Editing a nanobody against a Treponema antibiotic biosynthesis monooxygenase

The target is antibiotic biosynthesis monooxygenase from Treponema sp., possibly a single domain of it: MYVQVKYTLKSGCRDDFYQRFRDNNIREMSSTEPGNIEFEIYMPHDRGNEICIFEKWETLEDQEKHTQTLHYAILCELKAKYAKKVEEKKYWLTDFEDAETEDFSLR

The starting nanobody, numbered sequentially along the chain, is: QVQLVESGGGLVQAGGSLRLSCTASGRTFGISYMAWFRQAPGKEREFLATVDWDDGSTYYMDSVKGRFTISRDKGKNTVYLQMDSLKPEDTAVYYCTALVTYPSVAEYWGQGTQVTVSS

This is the structural model for those sequences.
């Protein structure tokens, strides 16, 4: 299960949001939860008021349990403090079976 | 290391009020957030409210917004939950929790206090 969360922040607030996000260890605490596969934060280089969080969870239940954690509650407070808009999309994704990996390290 | 001790739980009639307290002791200078959760018998733990320890900013779940108020007293290392207009559905064990960010990040939980709301 994939979750994509796009934050449109108040002007000039991205660095403050990220500093608090990092200082409260939200990524690390989230990535160690049972059933978390990925929890990554991205800051687009040329859109200075945007943040995107990508999440991958083994099950819907694991993601629902994530919403009952202290670090999730802290993230919700940060959203209320700094965000103008938060857009969430959820996906069921399947890997392509014939996708290939090119490995140049074997040369 | 931080210890959290809740108090103020008990039996109350529907429509009544209670004030819960939670006092932190030990290495408390690194506290970043405190929060209240609850767990009713046979249900999953539920987040209720949190307070930013530095600036006092709050966030509430919709289910308790307008009925419950979280507050803190930094001088006493104490967080409060004022619960008004209590309903039988509010019957649960209420837990205090704290995020500490110094010297390393850790989440601490109290042992809980029982709140019982009779009809």
């Amino acid at each position: 299960m994939y979750v994509q969360v796009k934050y449109t922040l108040k002007s000039g607030c991205r660095d403050d949001f990220y500093q608090r996000f990092r200082d409260n260890n939200i990524r690390e605490m989230s990535s160690t939860e049972p059933g978390n596969i990925e929890f990554e934060i991205y800051m687009p280089h040329d859109r200075g008021n945007e943040i995107c969080i990508f999440e991958k969870w083994e099950t819907l239940e694991d993601q629902e349990k994530h919403t009952q954690t202290l670090h999730y509650a802290i993230l919700c407070e940060l959203k209320a403090k700094y965000a103008k808009k938060v857009e969430e999309k959820k996906y069921w994704l399947t890997d392509f079976e014939d996708a290939e990996t090119e490995d140049f390290s074997l040369r | 290391q931080v210890q959290l001790v809740e108090s103020g739980g008990g039996l109350v009639q529907a429509g009544g009020s209670l004030r819960l307290s939670c006092t932190a002791s030990g290495r408390t200078f690194g506290i970043s957030y405190m929060a209240w959760f609850r767990q009713a018998p046979g249900k999953e733990r539920e987040f209720l409210a949190t307070v930013d320890w530095d600036d006092g900013s709050t966030y509430y779940m919709d289910s308790v917004k307008g009925r419950f108020t979280i507050s803190r007293d930094k001088g006493k290392n104490t967080v409060y939950l004022q619960m008004d207009s209590l309903k039988p559905e509010d019957t649960a064990v209420y837990y205090c929790t704290a995020l500490v960010t110094y010297p390393s990040v850790a989440e601490y939980w109290g042992q809980g206090t029982q709140v019982t709301v009779s009809s």

All structures and binding effects here are computed estimates that only experiments could confirm.

The first trial puts glutamine in place of the binder's Thr58, in CDR2. Should this edit be adopted, the target is predicted to be held about equally tightly. Neither side chain makes steady contact with the target, which probably explains why one neutral polar residue serves as well as the other. The starting design remains the template, the best design so far and the base for each new edit.

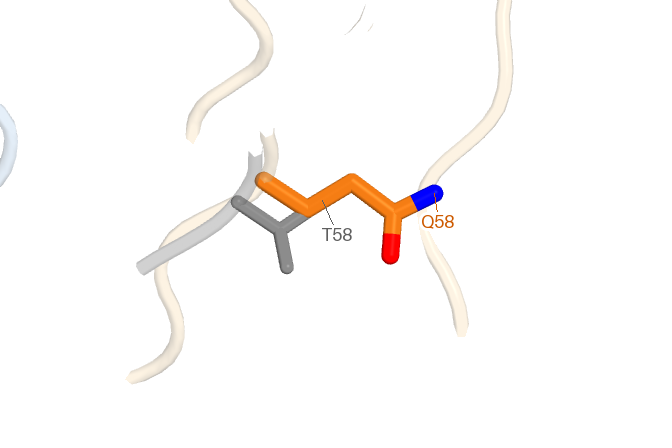
Glutamine in place of Thr58, with the old side chain gray and the new one orange; target residues, blue in these close-ups, are too distant to appear. Here and below, any dashes link polar atoms that lie close in one sampled model; the text counts only contacts that most of the models share.

Trial 2 has serine in place of Asp54, also in CDR2. Following this edit, the binder is expected to bind more tightly. Neither residue touches the target steadily. Elsewhere, the binder's Glu44 now rests against the target's Gln68, but also approaches the like charge of its Glu64. Removing a charge from a loop that also carries Asp52 and Asp55 may ease internal repulsion, though the contacts offer no clear explanation. Ser54 joins the template.

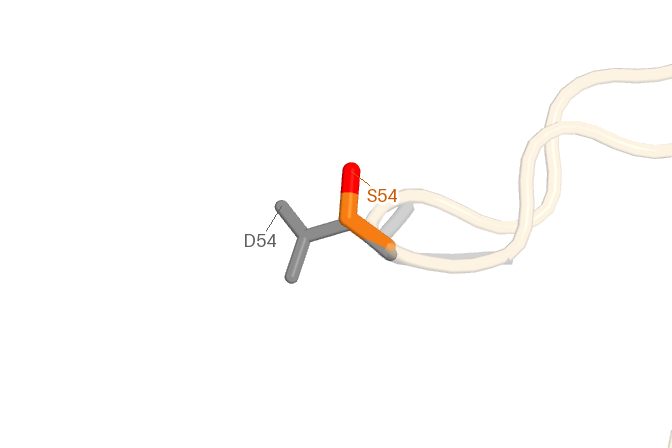
Serine in place of Asp54, with the old binder overlaid on the new pose and no target residue near enough to draw.

Trial 3 combines alanine in place of Tyr33, in CDR1, with leucine in place of Glu107, in CDR3. This variant loses a great deal of predicted affinity. In the template, Tyr33 lies against the target's Asn24, Ile74 and Glu77 and hydrogen bonds to Glu77. Glu107 meets the target's Met29, Leu70 and His71, hydrogen bonding to His71. Neither replacement side chain can form such bonds, and the variant cannot be placed reliably on the target. This trial cannot divide the blame between the edits, and both are dropped.

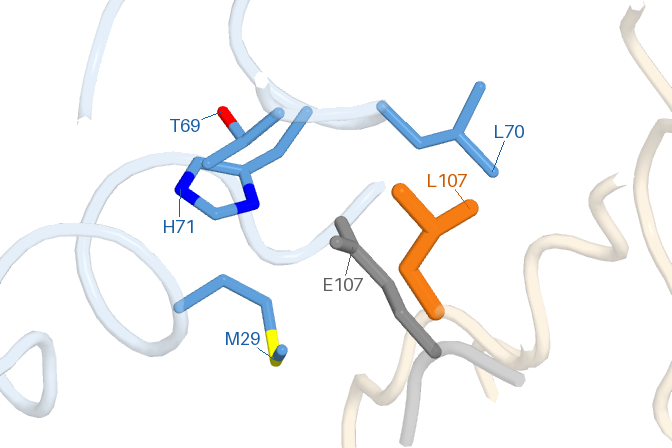
Leucine in place of Glu107, overlaid on the earlier design's pose, with the target's Met29, Thr69, Leu70 and His71.

Trial 4 puts arginine in place of Ala98, in CDR3. The modelled interface after this edit is plausibly less stable. Both residues only graze the target's Leu70, so the long, charged side chain finds no new partner. Contacts shift around it: the binder's Asp52 gains a salt bridge to the target's Lys81, for example, while the binder's Thr97 loses touch with Leu70. Arginine may disturb the base of the loop without offering anything in return. Ala98 stays.

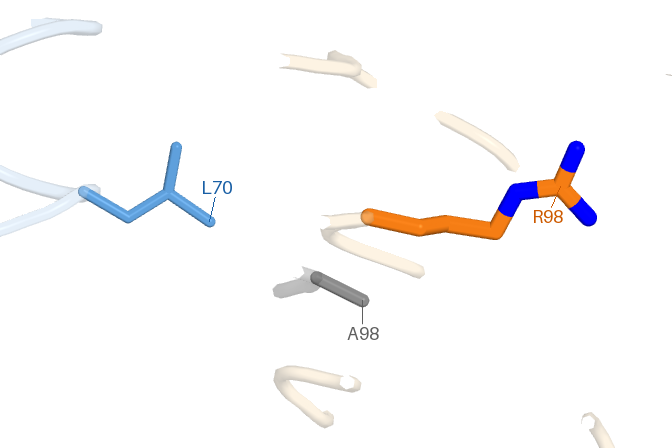
Arginine in place of Ala98, near the target's Leu70.

Trial 5 has glutamine in place of Tyr59, in CDR2. Should this edit be made, predicted recognition of the target deteriorates sharply. The tyrosine ring covers Cys76, Glu77 and Ala80 on a target helix, whereas glutamine reaches only Glu77. New polar links from the binder's Asp52 and Ser57 to the target's Lys81 do not compensate. The small, largely nonpolar side chains of Cys76 and Ala80 seem to leave a surface better suited to a broad ring than to a flexible amide. Tyr59 is retained.

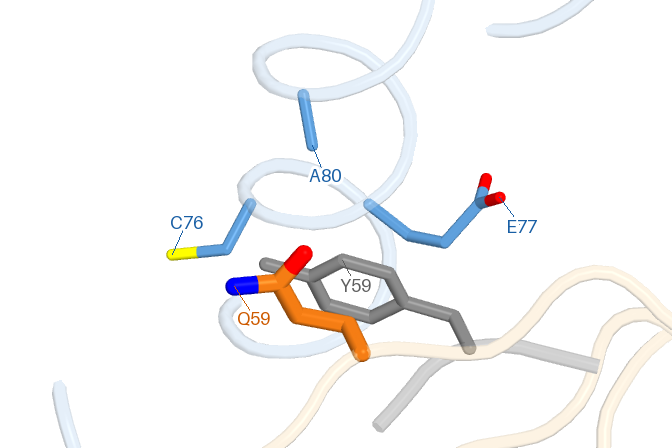
Glutamine in place of Tyr59, with the target's Cys76, Glu77 and Ala80.

Trial 6 puts lysine in place of Ser57, in CDR2. If tested, it is expected to come out behind the template. Serine just brushes the target's Glu77, which might look like an invitation for a positive charge. The lysine, however, ends up close to the target's Lys81, and repulsion between them is the likely cost. The template is unchanged.

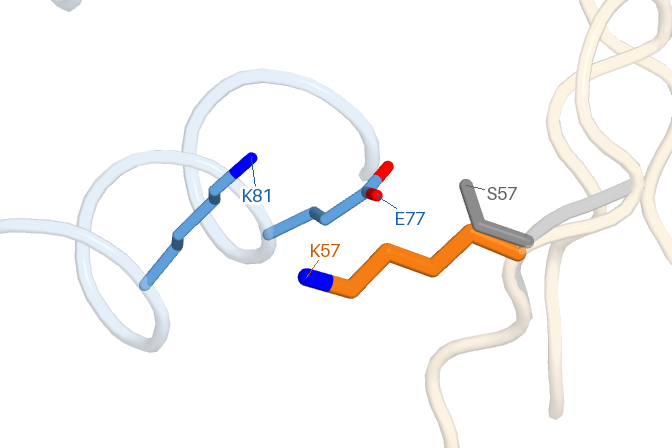
Lysine in place of Ser57, with the target's Glu77 and Lys81.

Trial 7 has histidine in place of Ser32, in CDR1. Should it be adopted, the target is predicted to be held far more weakly. Serine makes only slight contact with the target's Asn24, while histidine both presses against it and hydrogen bonds to it. Next door, though, the binder's Tyr33 loses its hydrogen bond to the target's Glu77. The larger residue may gain its local contact by unsettling a more valuable one, so Ser32 stays.

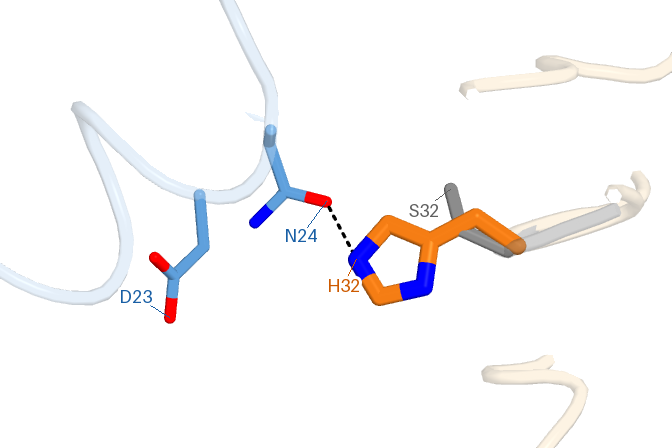
Histidine in place of Ser32, beside the target's Asp23 and Asn24.

Trial 8 puts valine in place of Leu99, in CDR3. Following this edit, the binder is expected to bind less tightly. Leucine spans the target's Asn24, Leu70 and Ile74, while the shorter valine keeps the hydrophobic pair but no longer reaches Asn24. Among other shifts, the binder's Glu107 loses its hydrogen bond to the backbone of the target's His71. Reach appears to matter here along with hydrophobicity, and Leu99 is kept.

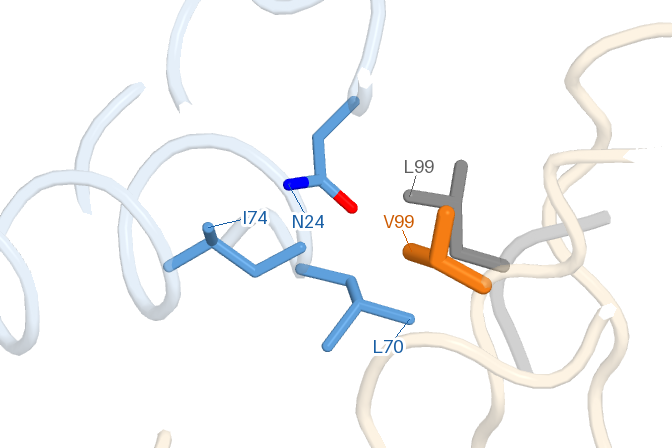
Valine in place of Leu99, with the target's Asn24, Leu70 and Ile74.

Trial 9 combines histidine in place of Tyr33 with tyrosine in place of Ser57. This variant gains predicted affinity. His33 preserves the contact with the target's Ile74 and the hydrogen bond to Glu77, and now hydrogen bonds to Asn24 too, as suits a ring that can both donate and accept. Where serine hardly met the target, Tyr57 lies against Glu77 and Lys81. An uncharged ring can cover the carbon stems of these side chains without the repulsion that lysine probably suffered. Either edit or both could account for the gain, and both enter the template.

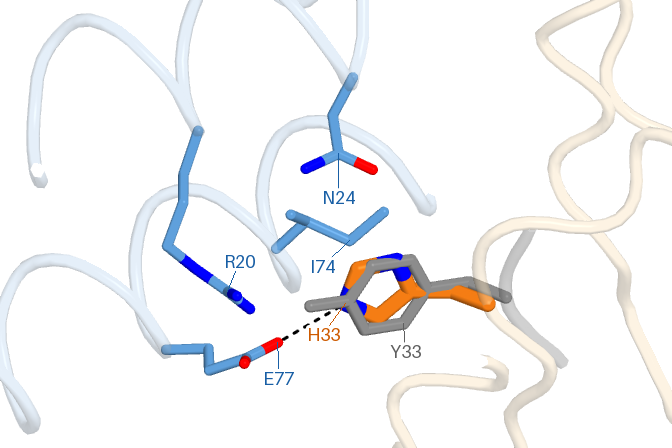
Histidine in place of Tyr33, with the target's Arg20, Asn24, Ile74 and Glu77.

Trial 10 returns to leucine in place of Glu107, this time as the only edit. The modelled interface is plausibly more stable. This is surprising, because glutamate's hydrogen bonds to the target's His71 disappear and leucine merely skims Leu70. The pose shifts, however. The binder's Ala35 settles against Leu70 and its framework Phe47 against the target's Gln68 and Thr69. Meanwhile the binder's Phe37 leaves Thr69 and Leu70, and His33 gives up its bond to the target's Asn24.

The benefit may therefore come from reseating the binder more than from leucine's own contacts. It also points to Ala33 as the likelier problem in trial 3, although the template has changed since then. Leu107 is carried forward.

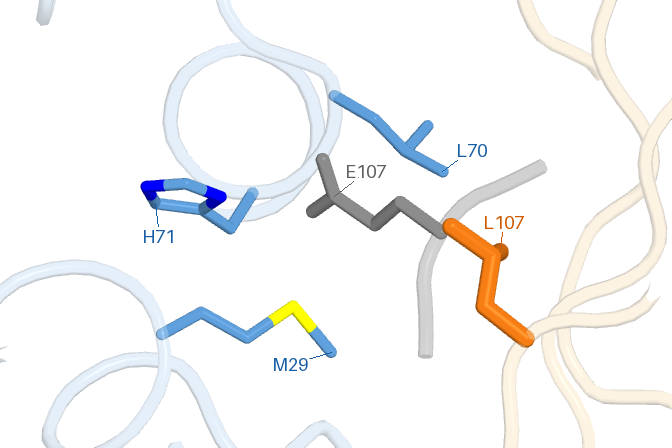
Leucine in place of Glu107, with the target's Met29, Leu70 and His71.

Trial 11 has histidine in place of Asp52, in CDR2. Should this edit be made, predicted recognition deteriorates severely. Asp52 sits against the target's Glu77, an apparently awkward pairing of like charges, but it also forms a salt bridge with the target's Lys81. With histidine, no dependable binding pose emerges. Losing the bridge, adding bulk, or both seem to outweigh any relief from repulsion. Asp52 remains.

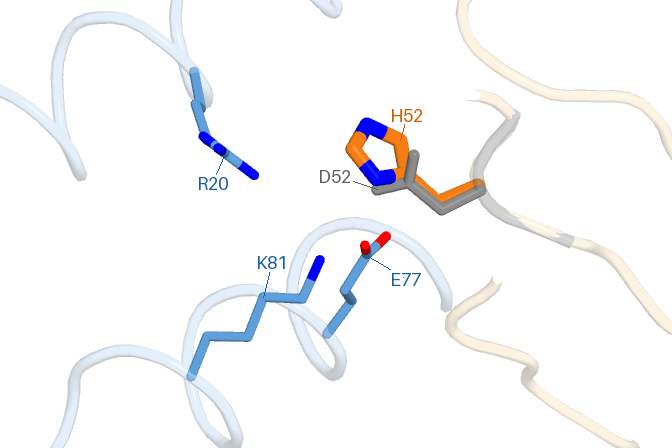
Histidine in place of Asp52, overlaid on the earlier design's pose, with the target's Arg20, Glu77 and Lys81.

Trial 12 pairs serine in place of Tyr57 with threonine in place of Ala106, in CDR3. If tested, the pair is expected to come out far behind the template. Tyr57 by now covers the target's Glu77, Ala80 and Lys81, while serine retains only a faint touch on Glu77, and the binder's Asp52 no longer rests on that glutamate. Position 106 has no steady target contact with either residue. The missing ring is the more obvious cause, but an effect of threonine on CDR3 cannot be excluded. Neither edit is kept.

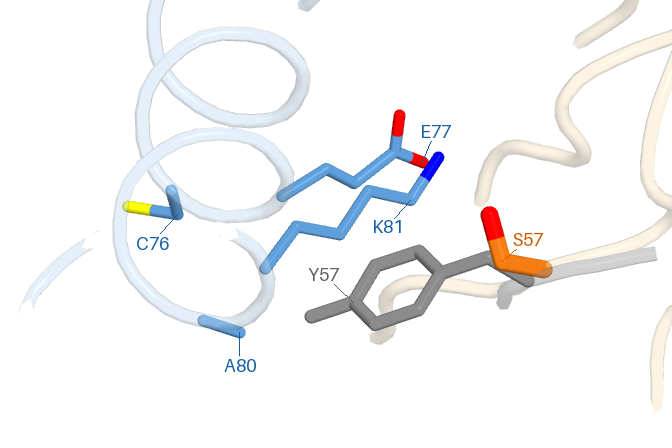
Serine in place of Tyr57, with the target's Cys76, Glu77, Ala80 and Lys81.

Trial 13 combines histidine in place of Tyr57 with methionine in place of Tyr59. Should these edits be adopted, the target is predicted to be held more weakly. The smaller ring at 57 still meets the target's Glu77 and Lys81 but misses Ala80. Methionine keeps Tyr59's current contacts with the target's Ala73 and Cys76 and adds Glu77. Reduced coverage at 57 or greater flexibility at 59 could be responsible, and the trial cannot separate them. Both tyrosines stay.

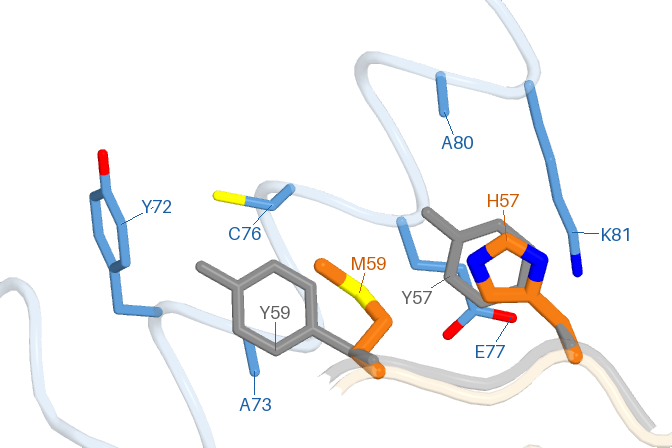
Histidine in place of Tyr57 and methionine in place of Tyr59, with the target's Tyr72, Ala73, Cys76, Glu77, Ala80 and Lys81.

Trial 14 puts leucine in place of His33. Following this edit, the binder is expected to bind far less tightly. Histidine touches the target's Ile74 and hydrogen bonds to its Glu77, and the leucine variant finds no convincing pose. Leucine might suit the isoleucine but has no donor for the glutamate. Taken with the tyrosine and alanine designs, this suggests that position 33 needs a ring able to hydrogen bond. His33 is retained.

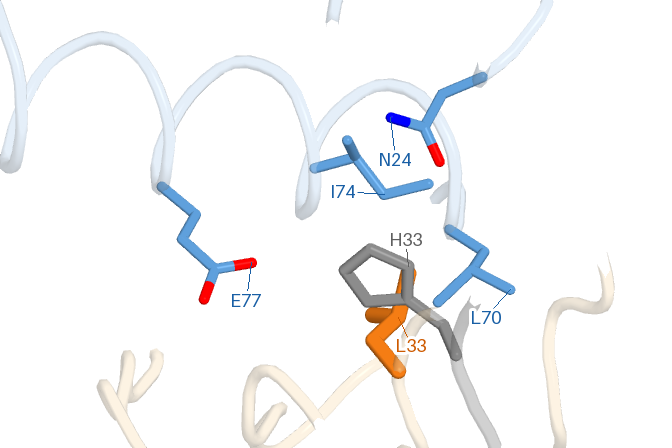
Leucine in place of His33, with the target's Asn24, Leu70, Ile74 and Glu77.

Trial 15 has tryptophan in place of Tyr57. This variant roughly keeps its predicted affinity. Tryptophan covers the target's Glu77, Ala80 and Lys81 as tyrosine does, and extends to Cys76. Tyrosine apparently already supplies most of the useful coverage, so the template keeps it.

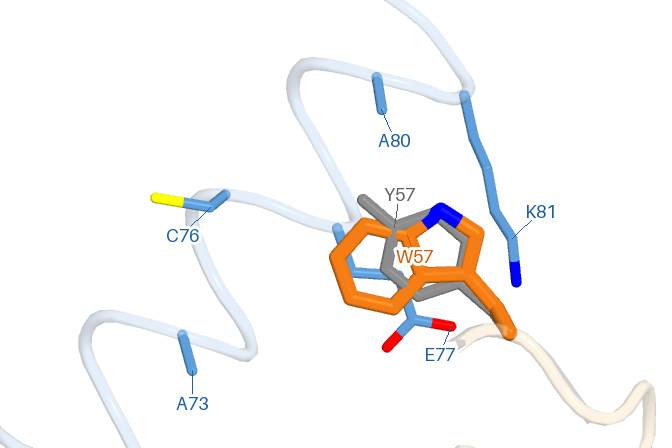
Tryptophan in place of Tyr57, with the target's Ala73, Cys76, Glu77, Ala80 and Lys81.

Trial 16 puts glutamine in place of Ser32. The modelled interface is plausibly much less stable. In the current pose, serine hydrogen bonds to the target's Asn24, which glutamine hardly touches. The binder's His33 picks up a bond to Asn24 and its Phe37 returns to the target's Leu70, but the contacts that Ala35 and Phe47 gained in trial 10 are lost. As with histidine, a larger residue at 32 seems to upset contacts beyond its own. Ser32 stays.

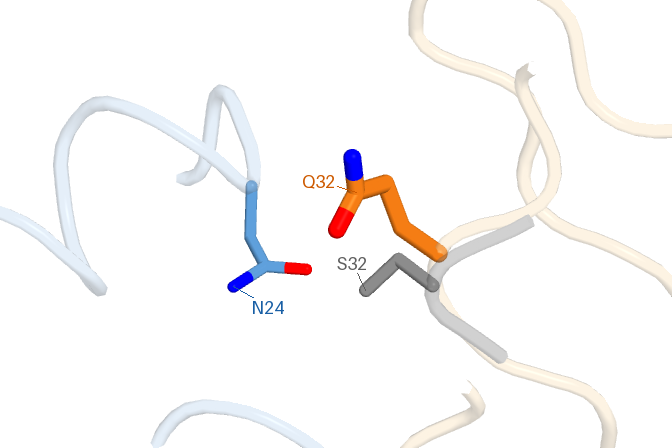
Glutamine in place of Ser32, beside the target's Asn24.

The best design overall is the template from trial 10, carrying His33, Ser54, Tyr57 and Leu107. It is predicted to bind far better than the start, with a confidently modelled interface.

Its sequence is: QVQLVESGGGLVQAGGSLRLSCTASGRTFGISHMAWFRQAPGKEREFLATVDWSDGYTYYMDSVKGRFTISRDKGKNTVYLQMDSLKPEDTAVYYCTALVTYPSVALYWGQGTQVTVSS

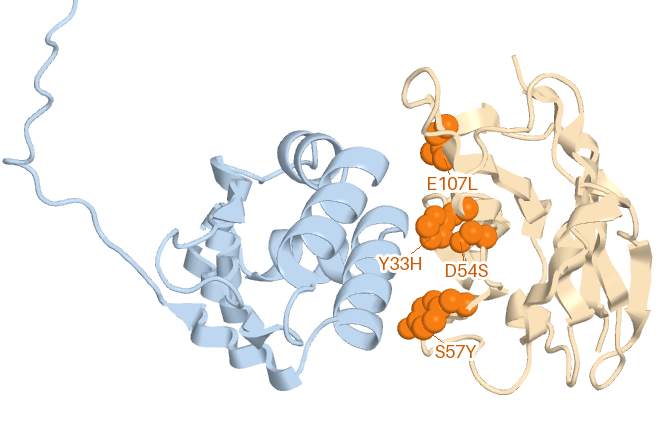
The whole final complex, with the target pale blue, the binder pale orange and the side chains that differ from the start as orange spheres.

Against this target, the predictions favor a binder that covers the helical face from Ala73 to Lys81 with rings. On the binder, that means tyrosine at 59, tyrosine or tryptophan at 57, and a hydrogen-bonding ring such as histidine at 33, facing the target's Ile74 and Glu77. They also favor the binder's Asp52, which joins Asp55 in pairing with the target's Lys81, and a small serine at 32 beside the target's Asn24. Leucine is preferred to valine at 99, where it finally rests on the target's Met29. Serine at 54 and leucine at 107 help with little direct contact, the latter in a pose that seats the binder's Ala35 and Phe47 on the target's stretch from Gln68 to Leu70.

The predictions disfavor bulk at binder position 32, a purely aliphatic residue at 33, histidine at 52, lysine at 57, glutamine at 59 and arginine at 98. An added contact is worth judging by what happens to the rest of the interface.